A tyrosine on an exposed helix is the landmark of this site on the dTTP/UTP pyrophosphatase from Peptoniphilaceae. Nonpolar side chains line the same helical face, and beside them runs a strand that mixes charged and aromatic residues.

Target sequence: MGLILASNSPRRKAILQREGIAFTAISPNFEEEQIRRSKPEIYVMQLAYQKAMRVREQHPKDVILAADTVVVLGEEILGKPRDRKDAESMLSRLRGRTHRVLSGYCILGKEKYVDYEETRVHFPDFSDESMAAYLDRDLYADKAGAYGLQDITEFMVQIDGSYDNVVGLPVEAIRAHL

Starting minibinder, 64 residues: MRRISLDELKKYLKKKYGDRVDVFFAKNYVVLVLFDDENGRMYAFKGFPKSDEELLEKIEEVLK

The predicted pose of the binder on its target:
């Protein structure tokens, strides 16, 4: 019996490694388009659950951990940008505002847990030049809301909650269940 | 008056519906998972109903 992280995310792997938690990473090979977008909290919990269940099929004796993370402005889920123009649009909409980052998580072991964590993120009214400088670093394409908190150096970001939740794994909440 | 525990609720649902359903208490939600085939579909009720009767009614509504 061991821990399996049902994710390919380098960021989630790095968080577990930093915490000294031993794991094997296995891709859930799950088509997220199968899950209808709904209330953001439900959506991320459902995705985390489905990913964990997919991996559990082949690993019924292991503890499975899965997560899913979204950026939410108001009630709108911001996905990964399609291109640079879409990324500019997303960052412009987040500029000068407070948004939420939600991570759903699922742990399937002797005990089973499905829950989510929310972190509030405040973006300053950064300049167009700072936005362009960030986007020129080409780090936005694989990230919801067109940003990774761990990557931003062009402007200061304030958060209320867990840094790791924004990065992609609410490890503080998850450790209590491992 | 008295709130059903998660364990009691899981036992009740398992007895009545077998392995086709499971339930979780998340932040601000009661979460229900239905297994029609191999896929689970998730439903959630925001807040905790004021009574066990109301909770069970909401769950039964989804299951029927």
């Amino acid at each position: 019996m061991g821990l399996i992280l049902a994710s390919n995310s380098p960021r989630r792997k790095a968080i577990l490694q930093r915490e000294g938690i031993a794991f094997t990473a296995i891709s859930p090979n799950f088509e997220e388009e199968q899950i209808r977008r709904s209330k953001p909290e439900i959506y991320v919990m459902q995705l985390a659950y489905q990913k964990a269940m997919r991996v559990r099929e082949q690993h019924p004796k292991d503890v499975i951990l899965a997560a899913d993370t979204v950026v939410v402005l108001g009630e709108e889920i911001l996905g990964k940008p399609r291109d640079r123009k879409d990324a500019e649009s997303m960052l412009s909409r987040l500029r000068g505002r407070t948004h939420r980052v939600l991570s759903g998580y699922c742990i399937l072991g002797k005990e089973k847990y499905v829950d989510y964590e929310e972190t509030r993120v405040h973006f300053p009214d950064f300049s167009d030049e700072s936005m362009a400088a960030y986007l020129d670093r080409d780090l936005y394409a694989d990230k919801a809301g067109a940003y990774g908190l761990q990557d931003i150096t062009e402007f200061m970001v304030q958060i209320d909650g867990s840094y790791d939740n924004v990065v992609g794994l609410p490890v503080e909440a998850i450790r209590a269940h491992l | 008056m008295r709130r059903i525990s998660l364990d009691e609720l899981k036992k009740y649902l398992k007895k009545k519906y077998g392995d086709r359903v499971d339930v979780f208490f998340a932040k601000n939600y009661v979460v229900l998972v239905l297994f029609d085939d191999e896929n689970g579909r998730m439903y959630a009720f925001k807040g905790f109903p004021k009574s066990d009767e109301e909770l069970l009614e909401k769950i039964e509504e989804v299951l029927k």

The binder lays three strands across the target helix, around that tyrosine, Tyr49, while one loop meets the target's Asp115, Tyr116 and Glu117. All structures and outcomes here are computed predictions, and none has been checked by experiment. Each step modifies the parent sequence, meaning the best design up to that point.

## Step 1: Position 24

F24E, in the binder's first strand, is expected to hurt severely. Phe24 rests against the target's Tyr49, Lys112 and Val114, whereas the glutamate variant has no reliable pose. Putting a charge on this largely nonpolar patch probably costs more than the nearby lysine can repay.

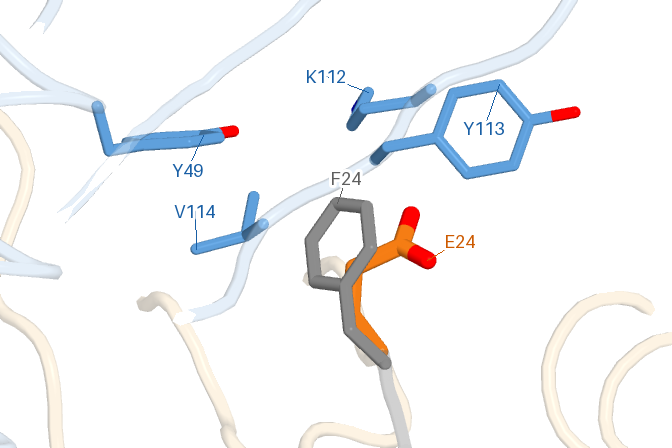
F24E beside target Tyr49, Lys112, Tyr113 and Val114, with the old side chain gray, the new one orange and target residues blue. Throughout, dashed lines are the polar contacts of just the one model drawn; the description keeps to bonds found in a majority of the models.

## Step 2: Position 44

In the third strand, A44I is expected to hurt. Ala44 sits against the target's Ile42, and with isoleucine the binder cannot be placed with confidence. There may be too little room for a branched side chain.

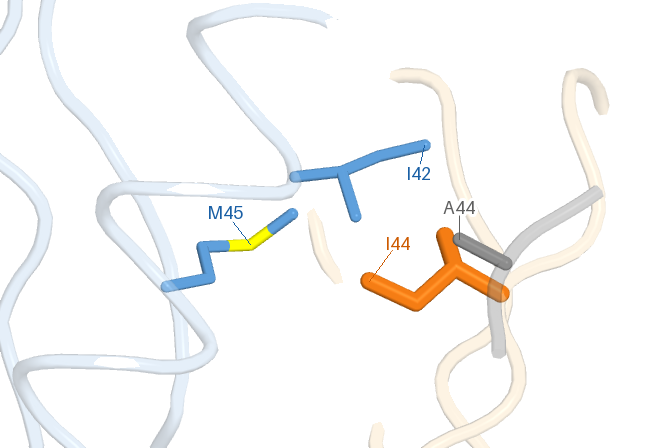
A44I beside target Ile42 and Met45.

## Step 3: Position 35

F35M is expected to make little difference and is not kept. The second-strand ring leans on the target's Tyr49 and Met53, which methionine only grazes, while the binder's Phe24 gains contact with target Tyr113. Close packing at position 35 seems dispensable.

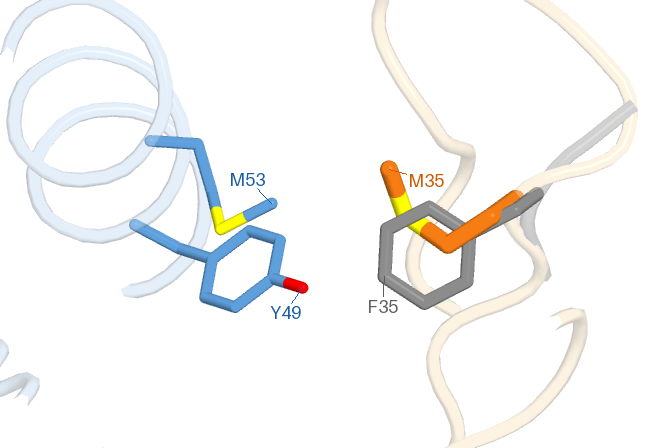
F35M beside target Tyr49 and Met53.

## Step 4: The first and second strands

Together, D22E+F25Y+Y29L+V31F are expected to hurt. Glu22 gains a salt bridge to target Lys112, and Phe31 reaches beyond target Met45 to Gln46 and Val114. However, Leu29 gives up the tyrosine's close fit against target Glu41, Ile42 and Tyr116, and the binder's Asn28 and Gly40 lose their hydrogen bonds. These losses may outweigh the gains, though no single replacement can be blamed.

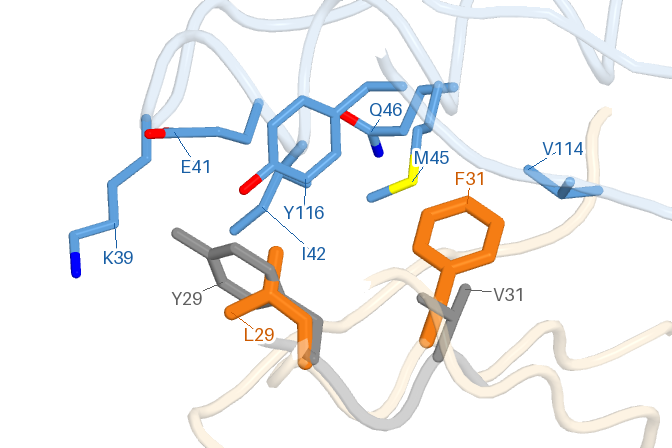
Y29L+V31F among target Glu41, Ile42, Met45, Gln46, Val114 and Tyr116.

## Step 5: Positions 7, 25 and 42

D7K+F25H+M42F is expected to be neutral, so the parent sequence stands. Phe42 keeps the methionine's contacts with target Met45, Gln46 and Tyr49 and adds Ile42, while the other replacements hardly meet the target. The binder's Asp22 gains polar contacts as Asn28 loses its hydrogen bond, possibly an even trade.

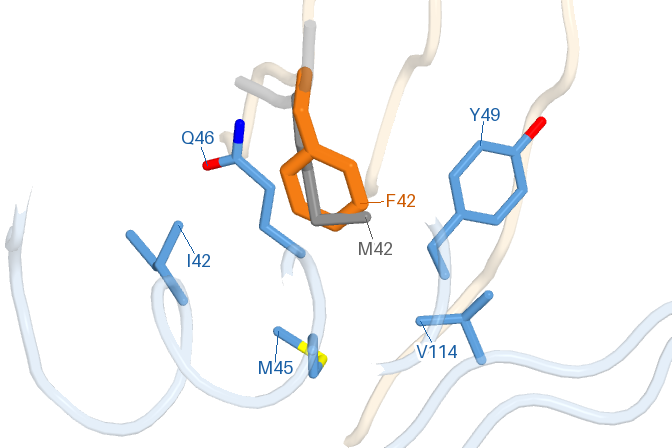
M42F against target Ile42, Met45, Gln46 and Tyr49.

## Step 6: The loop lysine

K27A is expected to hurt. Alanine retains the backbone hydrogen bond to target Asp115, but loses the salt bridges to Asp115 and Glu117 and the hydrogen bond to the Tyr116 backbone. The binder shifts, drawing its Phe24 off target Tyr49 and Lys112. The lysine appears to hold the loop in register along this acidic stretch.

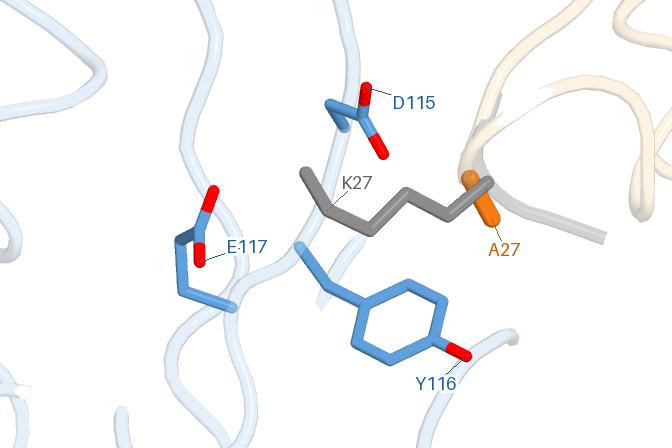
K27A beside target Asp115, Tyr116 and Glu117.

## Step 7: Position 44 again

A44G is expected to help and enters the parent sequence. Glycine only brushes target Ile42, where alanine made firm contact. The binder's Lys27 also rearranges its hydrogen bonding to target Tyr116 and drops its salt bridge to Asp115. The contacts show no obvious gain, but relief of crowding would fit both this result and that of A44I.

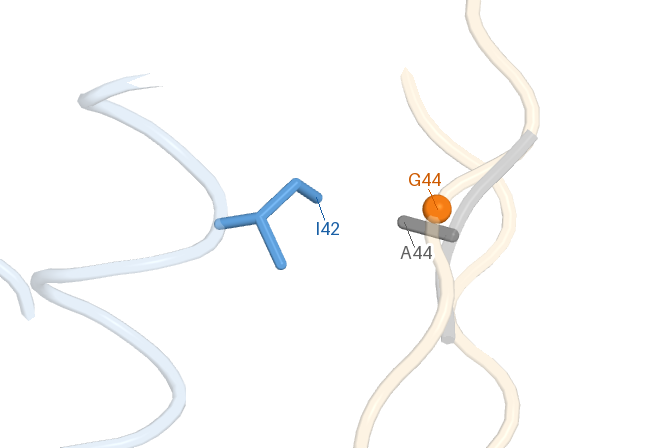
A44G beside target Ile42.

## Step 8: Position 40

G40I, in the third strand, is expected to help and is carried forward. Glycine offers only a backbone hydrogen bond to target Gln50. Isoleucine bonds through its backbone to target Gln46 instead and lays its side chain against Tyr49 and Gln50, probably burying more of the helix surface.

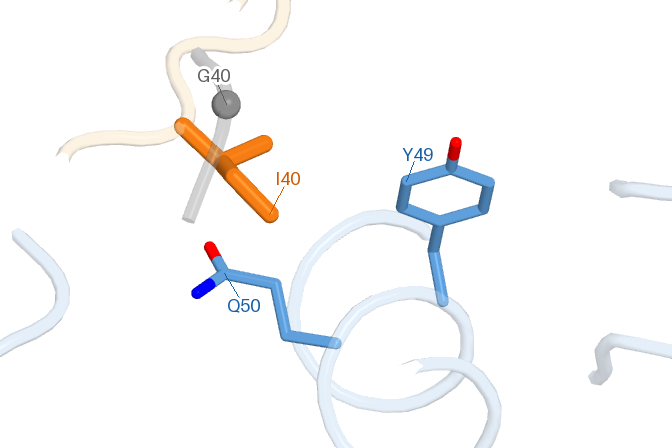
G40I beside target Tyr49 and Gln50.

## Step 9: Positions 23, 26, 42 and 43

The combination V23A+A26T+M42F+Y43R is expected to help, and all four are kept. Phe42 covers the same target residues as the parent's methionine (Ile42, Met45, Gln46 and Tyr49) and adds a backbone hydrogen bond to Gln46. Thr26 keeps alanine's partners, positions 23 and 43 make no lasting contact, and Lys27 loses its backbone bond to target Tyr116. Phe42 may contribute, but it was also part of the neutral set in step 5, so the credit stays with the group.

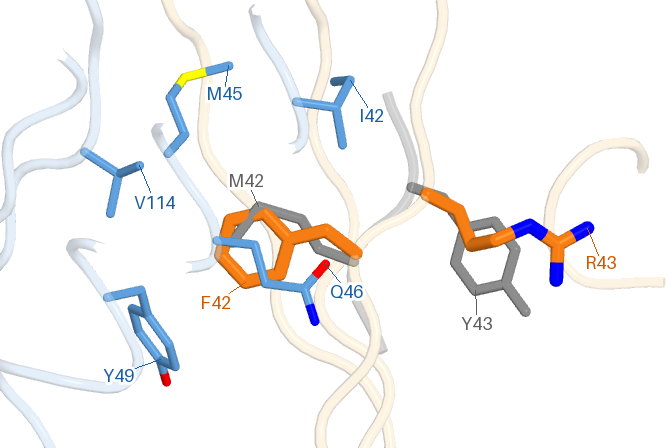
M42F+Y43R with target Ile42, Met45, Gln46 and Tyr49.

## Step 10: The loop threonine

T26V is expected to hurt. Valine still touches target Met45 and Asp115 and adds Tyr116, but its neighbours rearrange. The binder's Lys27 trades its backbone bond to target Asp115 for other polar contacts, and Asn28 loses its bond to target Tyr116. Swapping a hydroxyl for a methyl may disturb the loop's geometry.

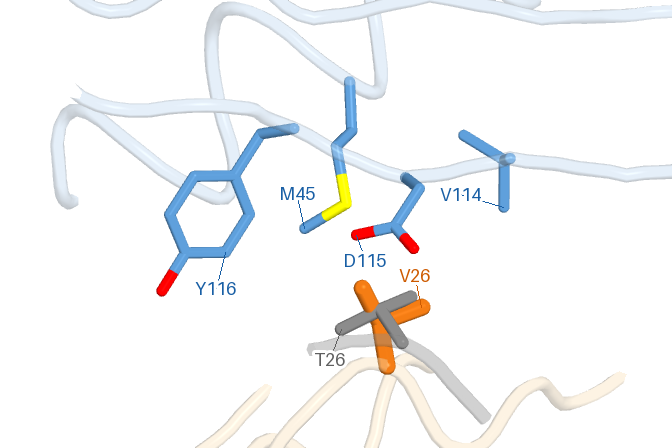
T26V beside target Met45, Val114, Asp115 and Tyr116.

## Step 11: Positions 28, 29, 40 and 42

N28Y+Y29L+I40T+F42S is expected to hurt greatly, and no dependable pose emerges. In the parent sequence, Asn28 and Tyr29 hydrogen-bond to target Tyr116 and Glu41 respectively, while Ile40 and Phe42 cover the helix around target Tyr49. Changing those bonding groups while making the cover polar probably weakens both regions at once.

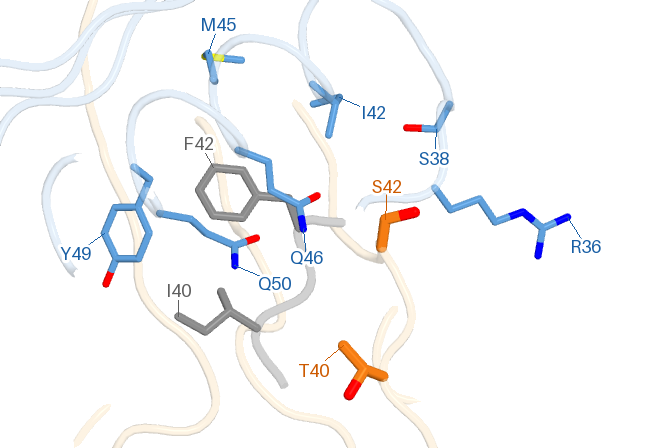
I40T+F42S laid onto the parent's pose, near target Met45, Gln46, Tyr49 and Gln50.

## Step 12: Positions 28, 40, 42 and 44

N28F+I40L+F42Y+G44M is expected to hurt badly. The binder's placement becomes uncertain, so new contacts cannot be read. Methionine returns bulk to the spot facing target Ile42, in keeping with the cost of A44I, but the loss of Asn28's amide or the changes over target Tyr49 could matter as much.

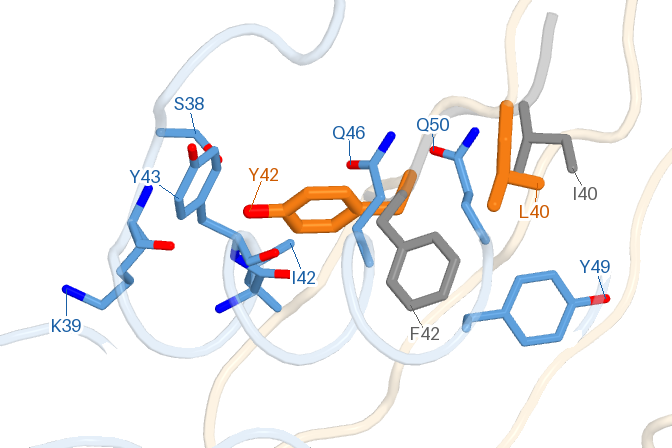
I40L+F42Y laid onto the parent's pose, near target Ile42, Gln46, Tyr49 and Gln50.

## Step 13: Positions 24, 27, 29 and 40

As a set, F24Y+K27R+Y29D+I40V is expected to hurt severely, leaving no trustworthy pose. The sharpest chemical change is Asp29, which removes a ring lying against target Ile42 and Tyr116 and could be repelled by Glu41. The three milder replacements also alter interface residues and may share the blame.

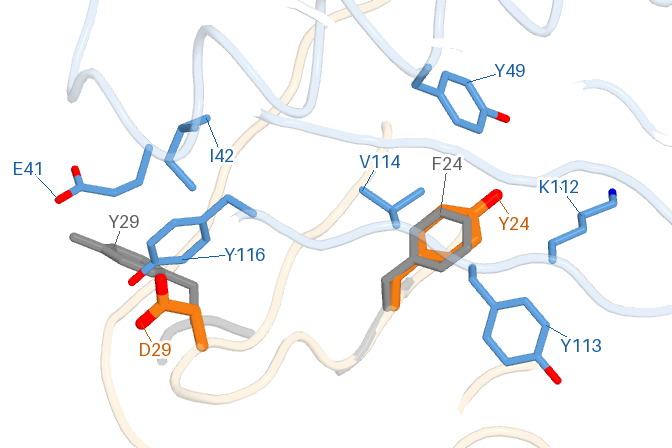
F24Y+Y29D laid onto the parent's pose, near target Glu41, Ile42, Tyr49, Val114 and Tyr116.

## Step 14: In and around the loop

F24L+T26Q+K27R+Y29F is expected to hurt a great deal, and the complex cannot be modelled confidently. Leu24 removes the ring beside target Tyr49, and Phe29 lacks the hydroxyl that bonds to target Glu41. Larger side chains at 26 and 27 might also fit poorly near target Asp115. These effects cannot be separated.

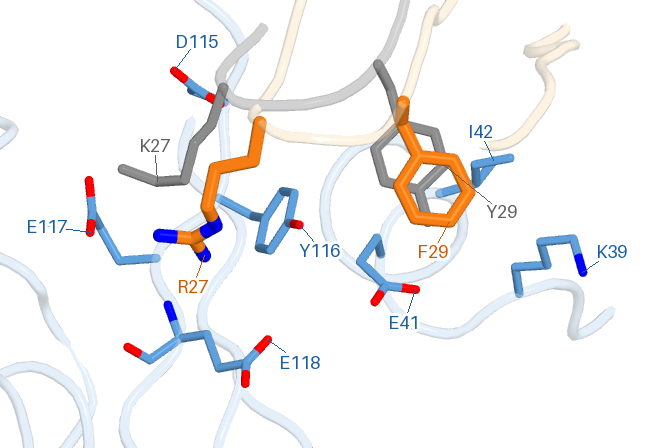
K27R+Y29F with target Glu41, Ile42, Asp115, Tyr116 and Glu117.

## Step 15: Positions 27, 28 and 41

K27H+N28Y+R41I is expected to hurt. His27 hydrogen-bonds to target Asp115 but lacks lysine's salt bridge to Glu117, and Tyr28 rests on target Tyr116 without asparagine's hydrogen bond. Position 41 remains marginal. The binder's Tyr29 also loses its bond to target Glu41, so poorer polar pairing is a plausible cause.

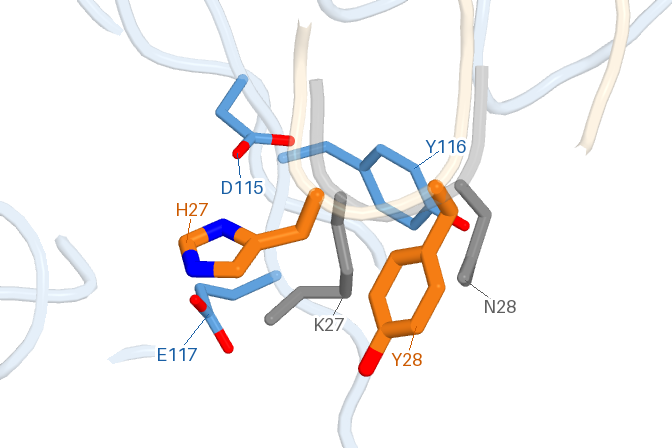
K27H+N28Y beside target Asp115, Tyr116 and Glu117.

## Step 16: Position 42

On its own, F42K is expected to hurt severely. The ring spans target Ile42, Met45, Gln46 and Tyr49, while the lysine variant finds no convincing pose. A flexible, charged side chain is presumably ill suited to burial against this face of the helix.

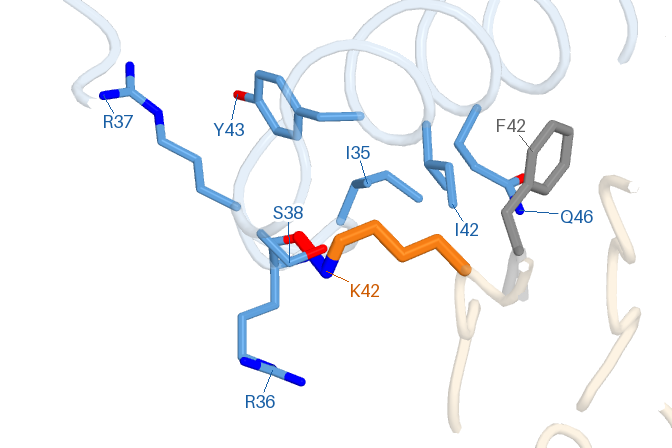
F42K with target Arg36, Ser38, Ile42 and Gln46.

## Step 17: Positions 2, 10 and 41

R2I+K10R+R41D is expected to help and is adopted. Arg10, on the binder's first helix, now reaches target Lys112, which brings like charges together. Meanwhile the binder's Asp22 forms a salt bridge with that lysine, perhaps offsetting the repulsion. Phe24 gains target Tyr113, and Phe42 loses target Ile42. Ile2 makes no lasting contact and Asp41 only skims target Gln46, but which replacement matters is unresolved.

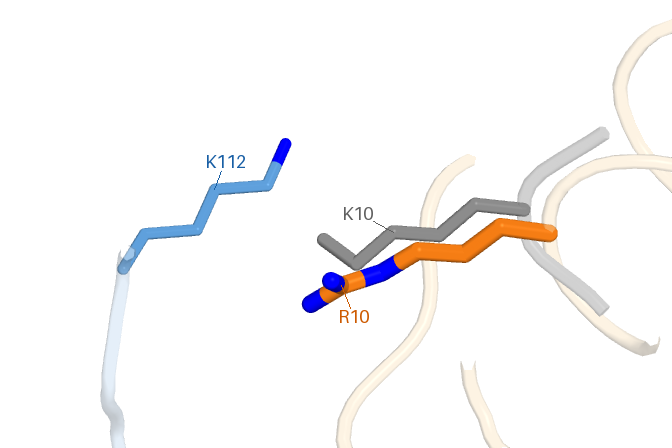
K10R beside target Lys112.

## Step 18: Position 42 again

F42N is expected to hurt greatly. Asparagine leaves target Met45 and Tyr49 and hydrogen-bonds to Ser38 and the Arg36 backbone. The binder shifts, and its Arg10, Asp22 and Phe24 all part from target Lys112. The new hydrogen bonds apparently cannot make up for the lost nonpolar cover.

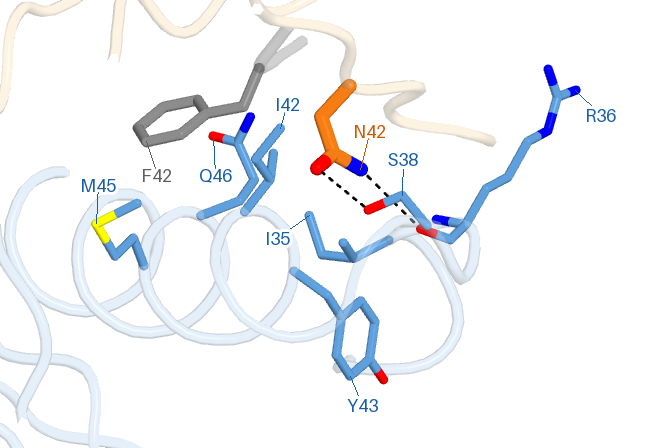
F42N with target Arg36, Ser38, Ile42, Met45 and Gln46.

## What the target asks of a binder

The best design comes from step 17 and carries R2I+K10R+V23A+A26T+G40I+R41D+M42F+Y43R+A44G. It is predicted to be far better than the start, with a confidently modelled interface.

Final sequence: MIRISLDELRKYLKKKYGDRVDAFFTKNYVVLVLFDDENIDFRGFKGFPKSDEELLEKIEEVLK

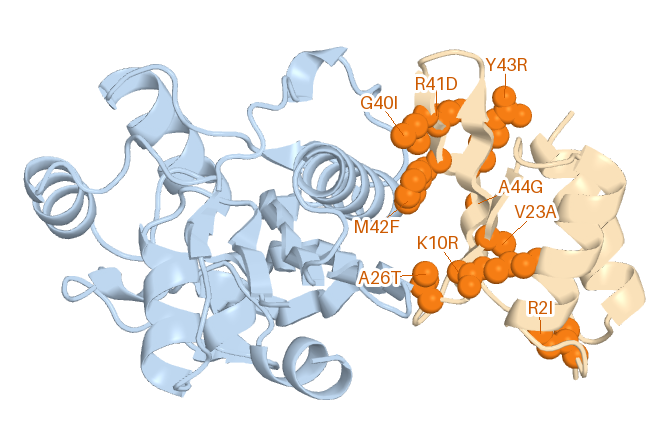
The final complex, with the target pale blue, the binder pale orange and side chains that differ from the start as orange spheres.

The predictions favor a nonpolar cover over target Met45 and Tyr49, built from the binder's Phe24, Ile40 and Phe42, with Val31 and Val33 alongside. Methionine also serves at binder position 42. Position 44, facing target Ile42, does best with glycine.

Around this core, they favor specific polar partners: Lys27 for target Asp115 and Glu117, with threonine preferred to valine beside it at 26. Asn28 and Tyr29, which bond to target Tyr116 and Glu41, look worth keeping, as does Asp22 opposite target Lys112, although these were only replaced in combinations.

The replacements to avoid, as modelled, are glutamate at binder position 24, lysine or asparagine at 42, bulk at 44 and removal of the lysine side chain at 27.